Scientist: How does an antibody grip a sheet where exposed hydrophobic side chains lie among threonines, a lysine and several acids? It has to cover the greasy patch without stranding the polar groups. That is the problem posed by this T9SS type A sorting domain-containing protein from a Winogradskyella species.

The target sequence is: FEIVFQNNTLSTDDEIIQDNGLSIVELTDGNVQFTIKNSNLTIDTVTIFDLQGRLIYDLDGDNSIEIYNLSNLGTSAYIAKVLLSNGQTVTQKSIKK

The starting antibody Fv is: VH: QVQLQQSGPGLVKPSGTLSLTCAVSGASISNDYDLSWVRQSPGRGLEWIGGIFDNVLILYSPSLKSRVTMSVDQPKNQFSLHLTSVTAADTAVYYCARDNGIDSYWGQGTLVTVSS VL: DIQLTQSPSSLSVSVGDRVTITCRASQANVKTIAWYQQKPGKAPKLLLYATSNLQSGVPSRFSGSGSGTDFTLTISSLQPEDFATYYCQHGGEGYFFGGGTKVEIK

Predicted complex (target, then binder):
């Protein structure tokens, strides 16, 4: 299983989540990598919420690729709200393993 | 052209529920845009009530969280606000907004008066 | 919570004046803000996004900048249509508006 929703290969309706160039991948060391595919944009902040909207992390960024330690989530679903250098925001659900 | 059309009653009794709907035309309500309700009491600044972010996250202002519910009706391309147990302090102009950080679209506003 | 503090709360000015409005963020991770203009009876209108980018149709007399946690909106030569209330805004963990700055005719 891989995160295929980011590359828009699924044959689904308009509910395909996040055709925005954001990729969220958990690395083998348990850290989580956030990638903005448009290299002209950088990540200003990543804000992490639980499914009830409780703020868990407020993370600083400067690059189009950022790696964060999200171990305080434990094994759970979360929502990431990513603020980009052009003022755009992207919100995406993901799972910490 | 994207337009936001607000509807709902402009008069609500104390202890009642304020209910407003925002219909979006010219664009899909889903993806790439955040949906918000913002209010402004007479002579006061803008107060964010809550928002729906990419249809996956709903956040409410801490001061209103216990009384507010927001929802999306994707087939109708609409989103709604419900604020319960209203008092005179909830009298304000209410705006819906559709925003992605670089574009921002607002309804014309609805004055809601809570008659005390 | 992120707080945005605008200064001044109001200005009495004349057409042709240079106007500077400041917005201070309570946290250093606020890197960019937006500026909104609101005229009486109207919804707010986005003027600038990402601190310094003019929205389509906004005159070049408007400009924005940021340094540390301080952000400014400048109107280089105030025109009659610029009398309004101005709000800064940040969209980090929600939507946070500053308290507003009312620009009035002297």
């Amino acid at each position: 299983f891989e995160i295929v929703f980011q590359n828009n290969t699924l044959s689904t309706d308009d509910e395909i989540i996040q055709d925005n160039g954001l990729s969220i991948v958990e690395l083998t060391d348990g850290n989580v990598q956030f990638t903005i595919k448009n290299s002209n944009l950088t990540i200003d902040t990543v804000t992490i919420f639980d499914l009830q909207g409780r703020l868990i992390y407020d993370l600083d960024g400067d690059n189009s690729i950022e790696i964060y330690n999200l171990s305080n989530l434990g094994t759970s679903a979360y929502i990431a709200k990513v603020l980009l250098s052009n003022g755009q925001t992207v919100t995406q659900k993901s799972i910490k393993k | 052209q994207v337009q936001l059309q607000q509807s709902g009653p402009g008069l609500v009794k104390p202890s009642g529920t304020l209910s407003l709907t925002c219909a979006v035309s010219g664009a899909s309500i889903s993806n790439d845009y955040d949906l918000s309700w913002v209010r402004q009491s007479p002579g006061r600044g803008l107060e964010w009530i809550g928002g729906i972010f990419d249809n996956v996250l709903i956040l409410y202002s801490p001061s209103l969280k216990s009384r507010v519910t927001m929802s999306v009706d994707q087939p109708k391309n609409q989103f709604s606000l419900h604020l319960t147990s209203v008092t005179a302090a909830d009298t304000a102009v209410y705006y819906c907004a559709r925003d992605n950080g670089i574009d921002s679209y607002w309804g014309q506003g609805t004055l809601v008066t809570v008659s005390s | 919570d992120i707080q945005l503090t605008q200064s001044p709360s109001s200005l009495s000015v004349s057409v042709g004046d240079r106007v500077t409005i400041t917005c201070r963020a309570s946290q250093a991770n606020v890197k960019t803000i937006a500026w909104y203009q609101q005229k009486p009876g109207k919804a707010p209108k986005l003027l600038l996004y990402a601190t310094s980018n003019l929205q389509s149709g906004v005159p070049s007399r408007f400009s924005g900048s940021g340094s540390g946690t301080d952000f400014t909106l400048t109107i280089s030569s105030l025109q009659p249509e610029d009398f309004a209330t101005y709000y800064c805004q940040h969209g980090g963990e929600g939507y946070f508006f500053g308290g507003g700055t009312k620009v009035e005719i002297k």

Colleague: Every structure and binding outcome here is a computer prediction, with nothing measured. Residues are numbered sequentially along each chain, without an antibody numbering scheme. Each variant is compared with the parent sequence, meaning the best design so far.

Scientist: Take heavy-chain L57N with light-chain Y49F. The CDR-H2 leucine rests on target F49, I79 and T91, while the framework tyrosine grazes target N86. True or false: this variant and the parent sequence are predicted to bind about equally?

Colleague: False; predicted binding is far worse. No reliable pose emerges. A polar asparagine probably suits the hydrophobic patch poorly, though either mutation could be responsible.

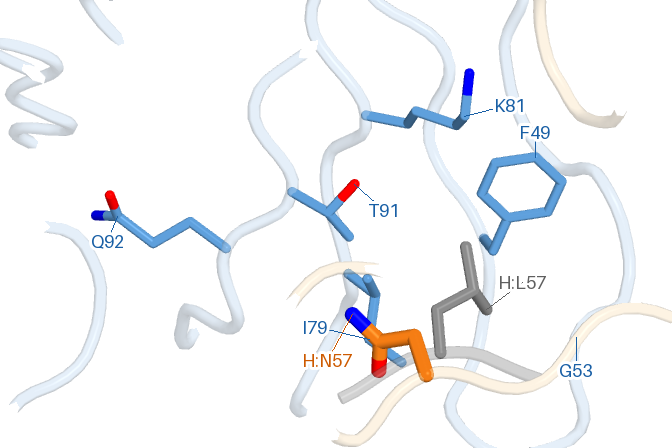
Heavy-chain L57N is laid onto the earlier pose near target F49, I79 and T91, with the old side chain gray, the new one orange and target residues blue. Each close-up shows one of several predicted models, with close polar atoms joined by dashes; the discussion ignores those that don't recur across predictions.

Scientist: Heavy-chain L59, also in CDR-H2, lies against target F49 and G53. Does L59W give better predicted affinity?

Colleague: No, far poorer predicted affinity. The variant has no convincing placement, which suggests that tryptophan is too large for the space leucine occupies.

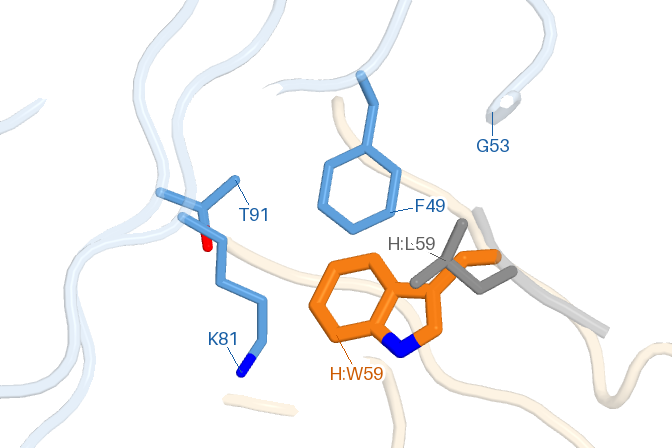
Heavy-chain L59W is overlaid on the earlier pose beside target F49 and G53.

Scientist: Now pair heavy-chain L59F, at that same contact, with heavy-chain N31W in CDR-H1, where asparagine just brushes target I16. Weaker or stronger?

Colleague: Much weaker, as modelled, with no dependable pose. Another aromatic ring at position 59 may bring the same crowding, but the tryptophan could also contribute.

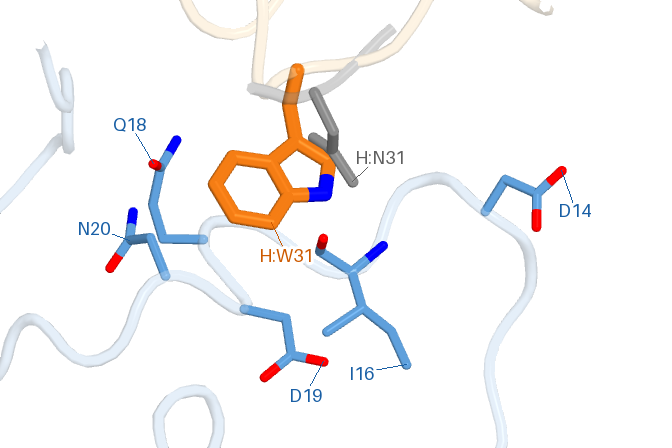
Heavy-chain N31W is placed on the earlier pose near target D14, I16 and Q18.

Scientist: Heavy-chain V56 in CDR-H2 touches target T91, and light-chain A50 in CDR-L2 touches target N86. If a variant with V56E and A50P were built, would it beat the parent sequence?

Colleague: Probably not; it is expected to fall far short, and its position on the target is uncertain. Glutamate may be costly to bury, or proline may distort its loop. The starting design remains the parent sequence.

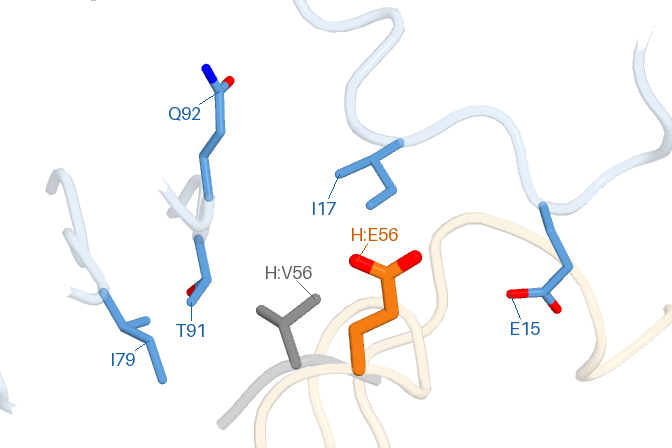
Heavy-chain V56E is superimposed on the earlier pose near target I79 and T91.

Scientist: Light-chain E93 in CDR-L3 sits close to another acid, target D58. For binding, is E93R an upgrade or a downgrade?

Colleague: A predicted upgrade. Arginine lies against target D58 and forms a salt bridge with it, so the gain likely comes from turning repulsion into attraction. E93R joins the parent sequence.

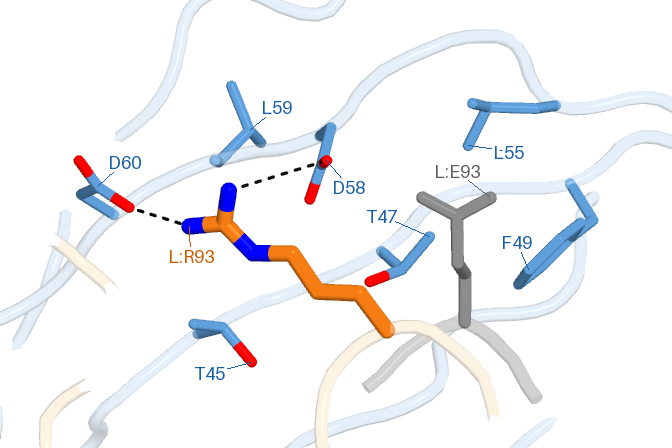
Light-chain E93R is shown with target L55, D58 and D60.

Scientist: Light-chain T32 in CDR-L1 only skims target D44 and S85. Does T32Y strengthen binding?

Colleague: No, computed binding gets weaker. Tyrosine makes fuller contact with both residues, so contact alone doesn't explain the loss. Perhaps a bulky ring fits this polar spot poorly. Threonine stays.

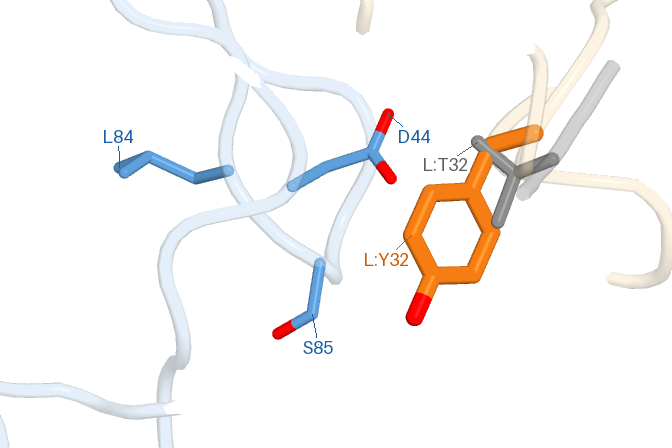
Light-chain T32Y appears beside target D44, L84 and S85.

Scientist: Heavy-chain D54 in CDR-H2 leans on target T91. Suppose I claim that the D54V variant binds about as well as the parent sequence. True or false?

Colleague: False; it is predicted to bind far worse. The pose shifts, and valine keeps no lasting contact with the target. Its branched side chain may disfavor the backbone shape this loop needs.

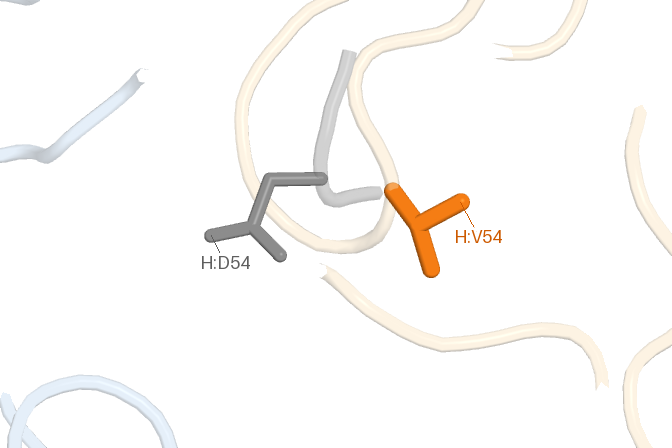
Heavy-chain D54V is shown with the old binder laid onto the new pose and no target residue near enough to draw.

Scientist: Consider heavy-chain V56I with light-chain T32Q. In the parent sequence, the valine lightly touches target I79 and T91, and the threonine skims target D44 and S85. Does the pair give better affinity?

Colleague: Yes, better predicted affinity, and both mutations are kept. In a shifted pose, isoleucine contacts target I79, T91 and K93, and its backbone hydrogen bonds to that of target F5. Glutamine rests on target L83 and hydrogen bonds to target D44 and the L84 backbone. Light-chain K31 also settles against target D60. Longer reach may help at either position, but this variant can't divide the credit.

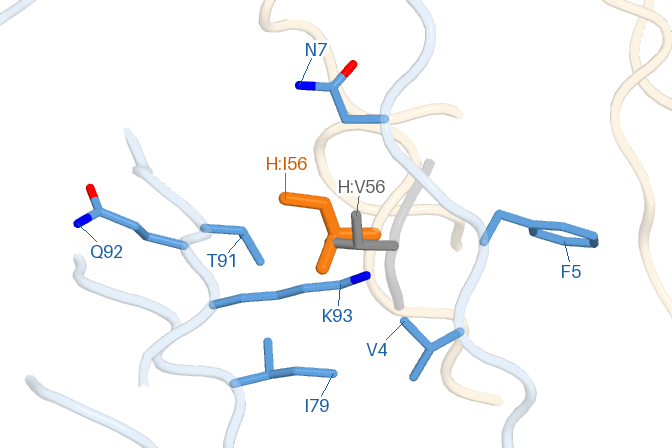
Heavy-chain V56I is shown near target F5, I79, T91 and K93, with the old binder laid onto the new pose.

Scientist: Heavy-chain I56 now holds those contacts, while nearby heavy-chain I58 touches target F5 and pairs backbones with target I3. With I56V and I58T together, is binding weaker or stronger?

Colleague: Neither, by prediction, so the parent sequence stands. Valine retains only target T91, and threonine has no persistent contact. The lost contacts seem dispensable, hinting that light-chain Q32 matters more in the previous gain, although I58T clouds the comparison.

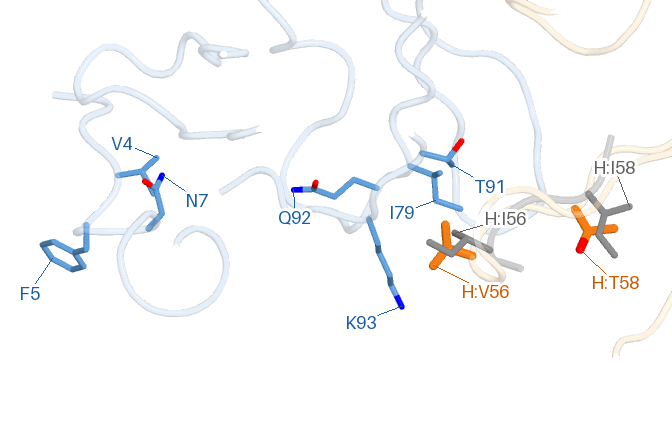
Heavy-chain I56V and I58T appear with target F5, I79, T91 and K93.

Scientist: Heavy-chain S30 in CDR-H1 has no regular target partner, and the backbone of light-chain G91 in CDR-L3 hydrogen bonds to target K81. Would a variant with S30G and G91S outdo the parent sequence?

Colleague: Probably not; they're expected to be even, and neither mutation is kept. The new glycine stays out of contact, while the new serine brushes target L83 and T89 without the bond to K81. That bond may contribute little.

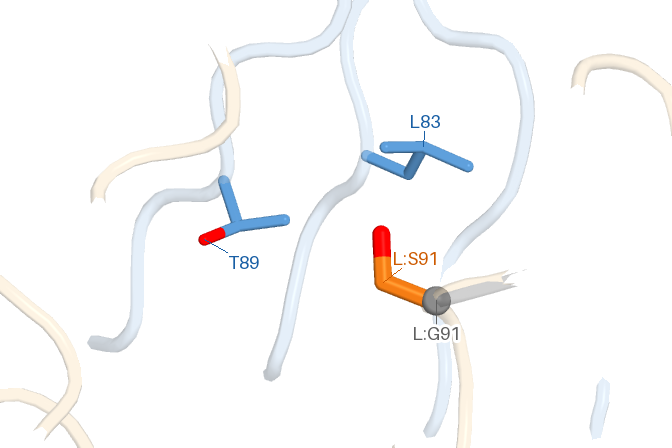
Light-chain G91S is drawn with target L83 and T89.

Scientist: Heavy-chain D54 touches target T91 and hydrogen bonds to its backbone. Light-chain G92 in CDR-L3 grazes target T47, K81 and L83. Is D54G with G92M an upgrade or a downgrade?

Colleague: An upgrade in predicted binding, and both enter the parent sequence. Local contacts hardly explain it: glycine just reaches target T91, and methionine skims target T45, T47, F49 and K81. The pose moves, however, and heavy-chain Q1, I56 and L59 gain contacts with target D14, Q92 and G53, respectively. Light-chain K31 loses its packing against target D60 and a salt bridge to target D62. Glycine may let the loop relax where valine cannot, but neither mutation is tested alone.

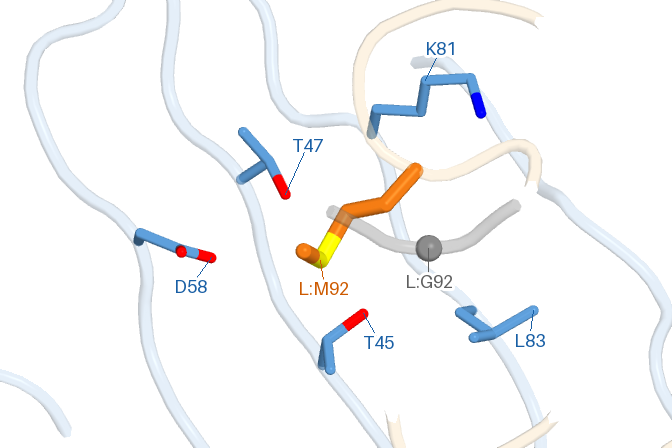
Light-chain G92M is shown among target T45, T47, K81 and L83.

Scientist: Heavy-chain F53 in CDR-H2 lies along target K81, and light-chain N29 in CDR-L1 makes glancing contact with target T45 and D58. Does F53E with N29I strengthen binding?

Colleague: No, modelled binding stays about the same. The glutamate and heavy-chain D34 both form salt bridges with target K81, and isoleucine fits against target T45, D58 and D60. The cost of stripping water from those charges may cancel the benefit. Neither is carried forward.

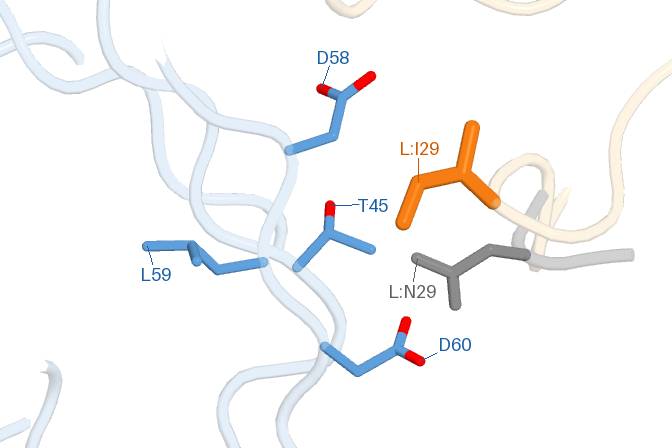
Light-chain N29I appears near target T45, D58 and D60.

Scientist: Combine that same light-chain N29I with heavy-chain N31S, where the asparagine now hydrogen bonds to target E15. True or false: this variant roughly matches the parent sequence?

Colleague: True, their predicted binding is about equal. Serine loses the bond, isoleucine contacts target T45, D58, L59 and D60, and light-chain Q32 adds a hydrogen bond to the target G87 backbone. These effects may be small or may offset each other.

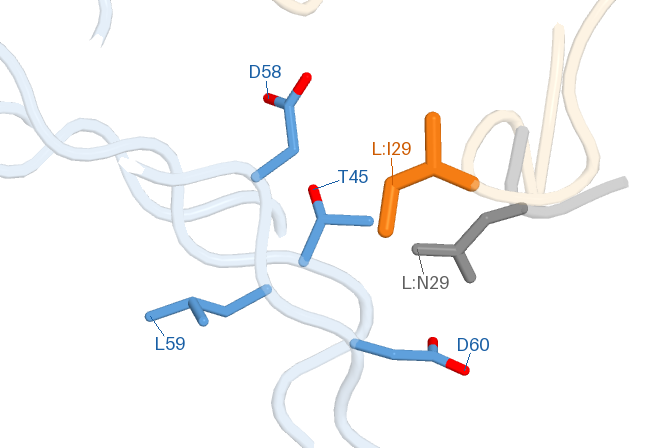
Light-chain N29I is drawn beside target T45, D58, L59 and D60.

Scientist: What about heavy-chain N31S and F53E together, replacing the partners of target E15 and K81? Is affinity better than that of the parent sequence?

Colleague: No, computed affinity is about equal. Serine again lacks a partner, and heavy-chain E53 and D34 pair with target K81. Light-chain R93 gains contact with target T47, while light-chain K31 loses its salt bridge to target D60. It looks like an even trade.

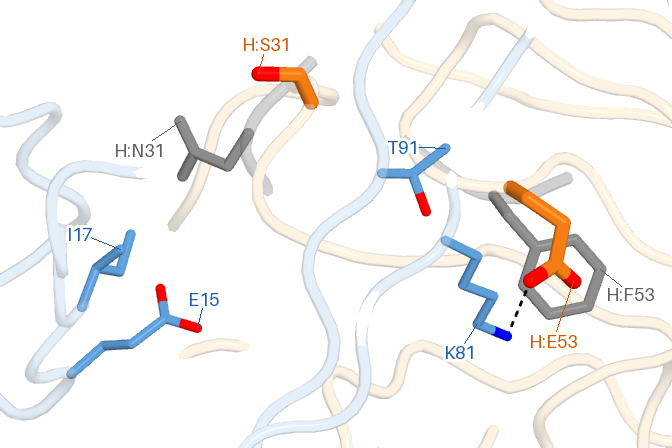
Heavy-chain F53E and N31S are shown with target E15, I17, K81 and T91.

Scientist: Light-chain Q32 rests on target L83 and hydrogen bonds to target D44 and the L84 backbone. Weaker or stronger with Q32W?

Colleague: Far weaker, in the prediction. Tryptophan contacts target L83 and G87 but makes neither hydrogen bond, and light-chain R93 comes away from target L55. Since this is a lone mutation, it suggests that glutamine's slim shape and polar tip supply something a large ring cannot.

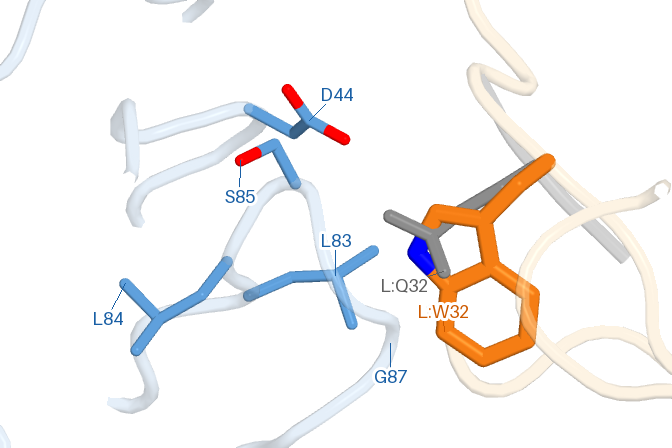
Light-chain Q32W appears with target D44, L83, L84 and G87.

Scientist: Assuming heavy-chain F53E were built alone, replacing the ring against target K81, would it beat the parent sequence?

Colleague: Probably not; the prediction puts them level. Heavy-chain E53 and D34 again bridge to target K81, and light-chain K31 loses its bridge to target D60. Lysine offers both a hydrocarbon stem and a charged tip, and engaging either seems to serve. Phenylalanine stays.

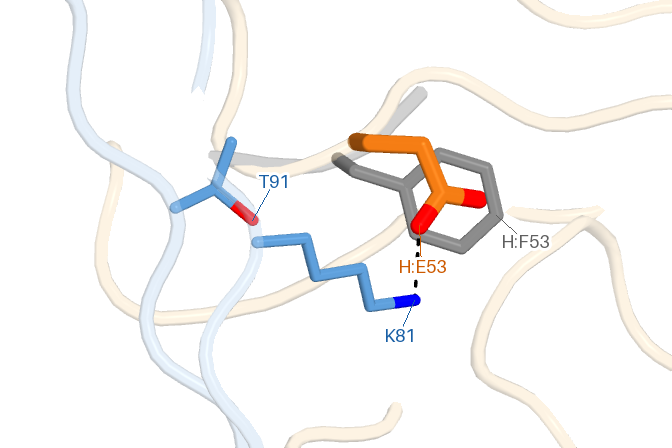
Heavy-chain F53E is shown beside target K81 and T91.

Scientist: Take heavy-chain L57F with light-chain Q32R. The leucine covers target F49 and I79, and the glutamine engages target D44, L83 and L84. Upgrade or downgrade?

Colleague: A predicted downgrade. Phenylalanine keeps leucine's contacts and adds target G53, but heavy-chain I56 loses target I79. Arginine forms a salt bridge with target D44 and a hydrogen bond to the S85 backbone, giving up L83 and L84. Heavy-chain D34 also bridges to target K81. Either larger side chain may spoil the fit despite the added charge pairing.

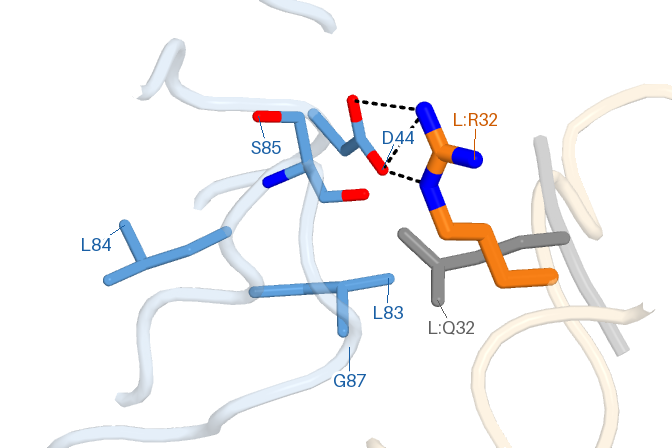
Light-chain Q32R is drawn with target D44, L83, L84 and S85.

Scientist: Heavy-chain L35 in CDR-H1 makes no sustained contact with the target. Does L35Y strengthen binding?

Colleague: No, expected binding is about the same, and leucine stays. Tyrosine doesn't engage the target either, which probably explains the result, though light-chain R93 picks up contact with target T47.

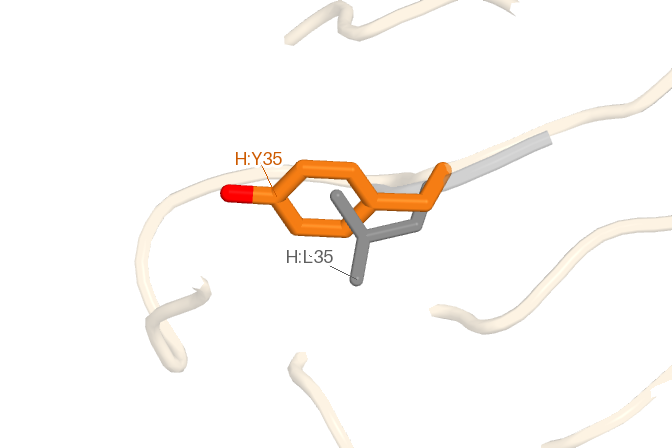
Heavy-chain L35Y is shown with no target residue close enough to draw.

Scientist: Which design comes out best overall?

Colleague: The one carrying heavy-chain D54G and V56I with light-chain T32Q, G92M and E93R. It is predicted to bind far better than the start, with a confidently modelled interface.

Its sequence is: VH: QVQLQQSGPGLVKPSGTLSLTCAVSGASISNDYDLSWVRQSPGRGLEWIGGIFGNILILYSPSLKSRVTMSVDQPKNQFSLHLTSVTAADTAVYYCARDNGIDSYWGQGTLVTVSS VL: DIQLTQSPSSLSVSVGDRVTITCRASQANVKQIAWYQQKPGKAPKLLLYATSNLQSGVPSRFSGSGSGTDFTLTISSLQPEDFATYYCQHGMRGYFFGGGTKVEIK

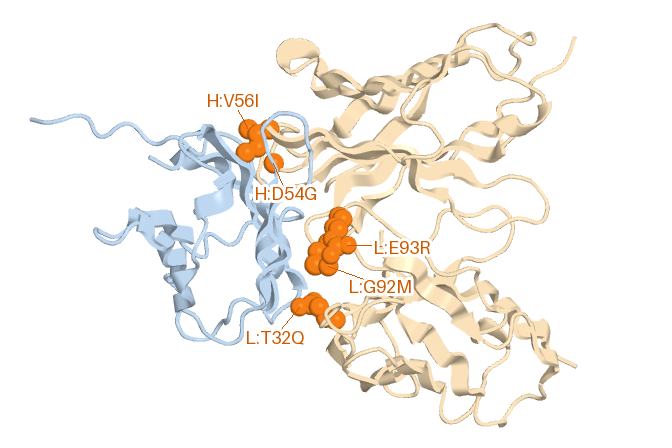
The whole final complex shows the target in pale blue and the binder in pale orange, with side chains that differ from the start as orange spheres.

Scientist: So what does this target want from a binder?

Colleague: The predictions favor aliphatic side chains over the hydrophobic patch and well-fitted polar partners for the acids. Heavy-chain L57 and L59 together cover target F49, G53 and I79, with isoleucine or perhaps valine at heavy-chain 56 beside target T91. The clearest polar preferences are a positive charge at light-chain 93, facing target D58, and glutamine at light-chain 32, reaching target D44 and the L84 backbone. Heavy-chain 53 can meet target K81 with either phenylalanine or glutamate, and heavy-chain G54 with light-chain M92 is favored as a pair.

The modelled interface also pairs light-chain K31 with target D60, heavy-chain R98 with target E15, and heavy-chain D34 and N100 with target T89, though no variant tests those positions.

The predictions argue against aromatic rings at heavy-chain 59 or light-chain 32, valine at heavy-chain 54, and an acid facing target D58. Asparagine at heavy-chain 57 and glutamate at heavy-chain 56 are suspect too, but only from paired mutations. On this surface, extra contacts often leave predicted binding unchanged or worse, so side chains are best chosen for shape and chemical fit.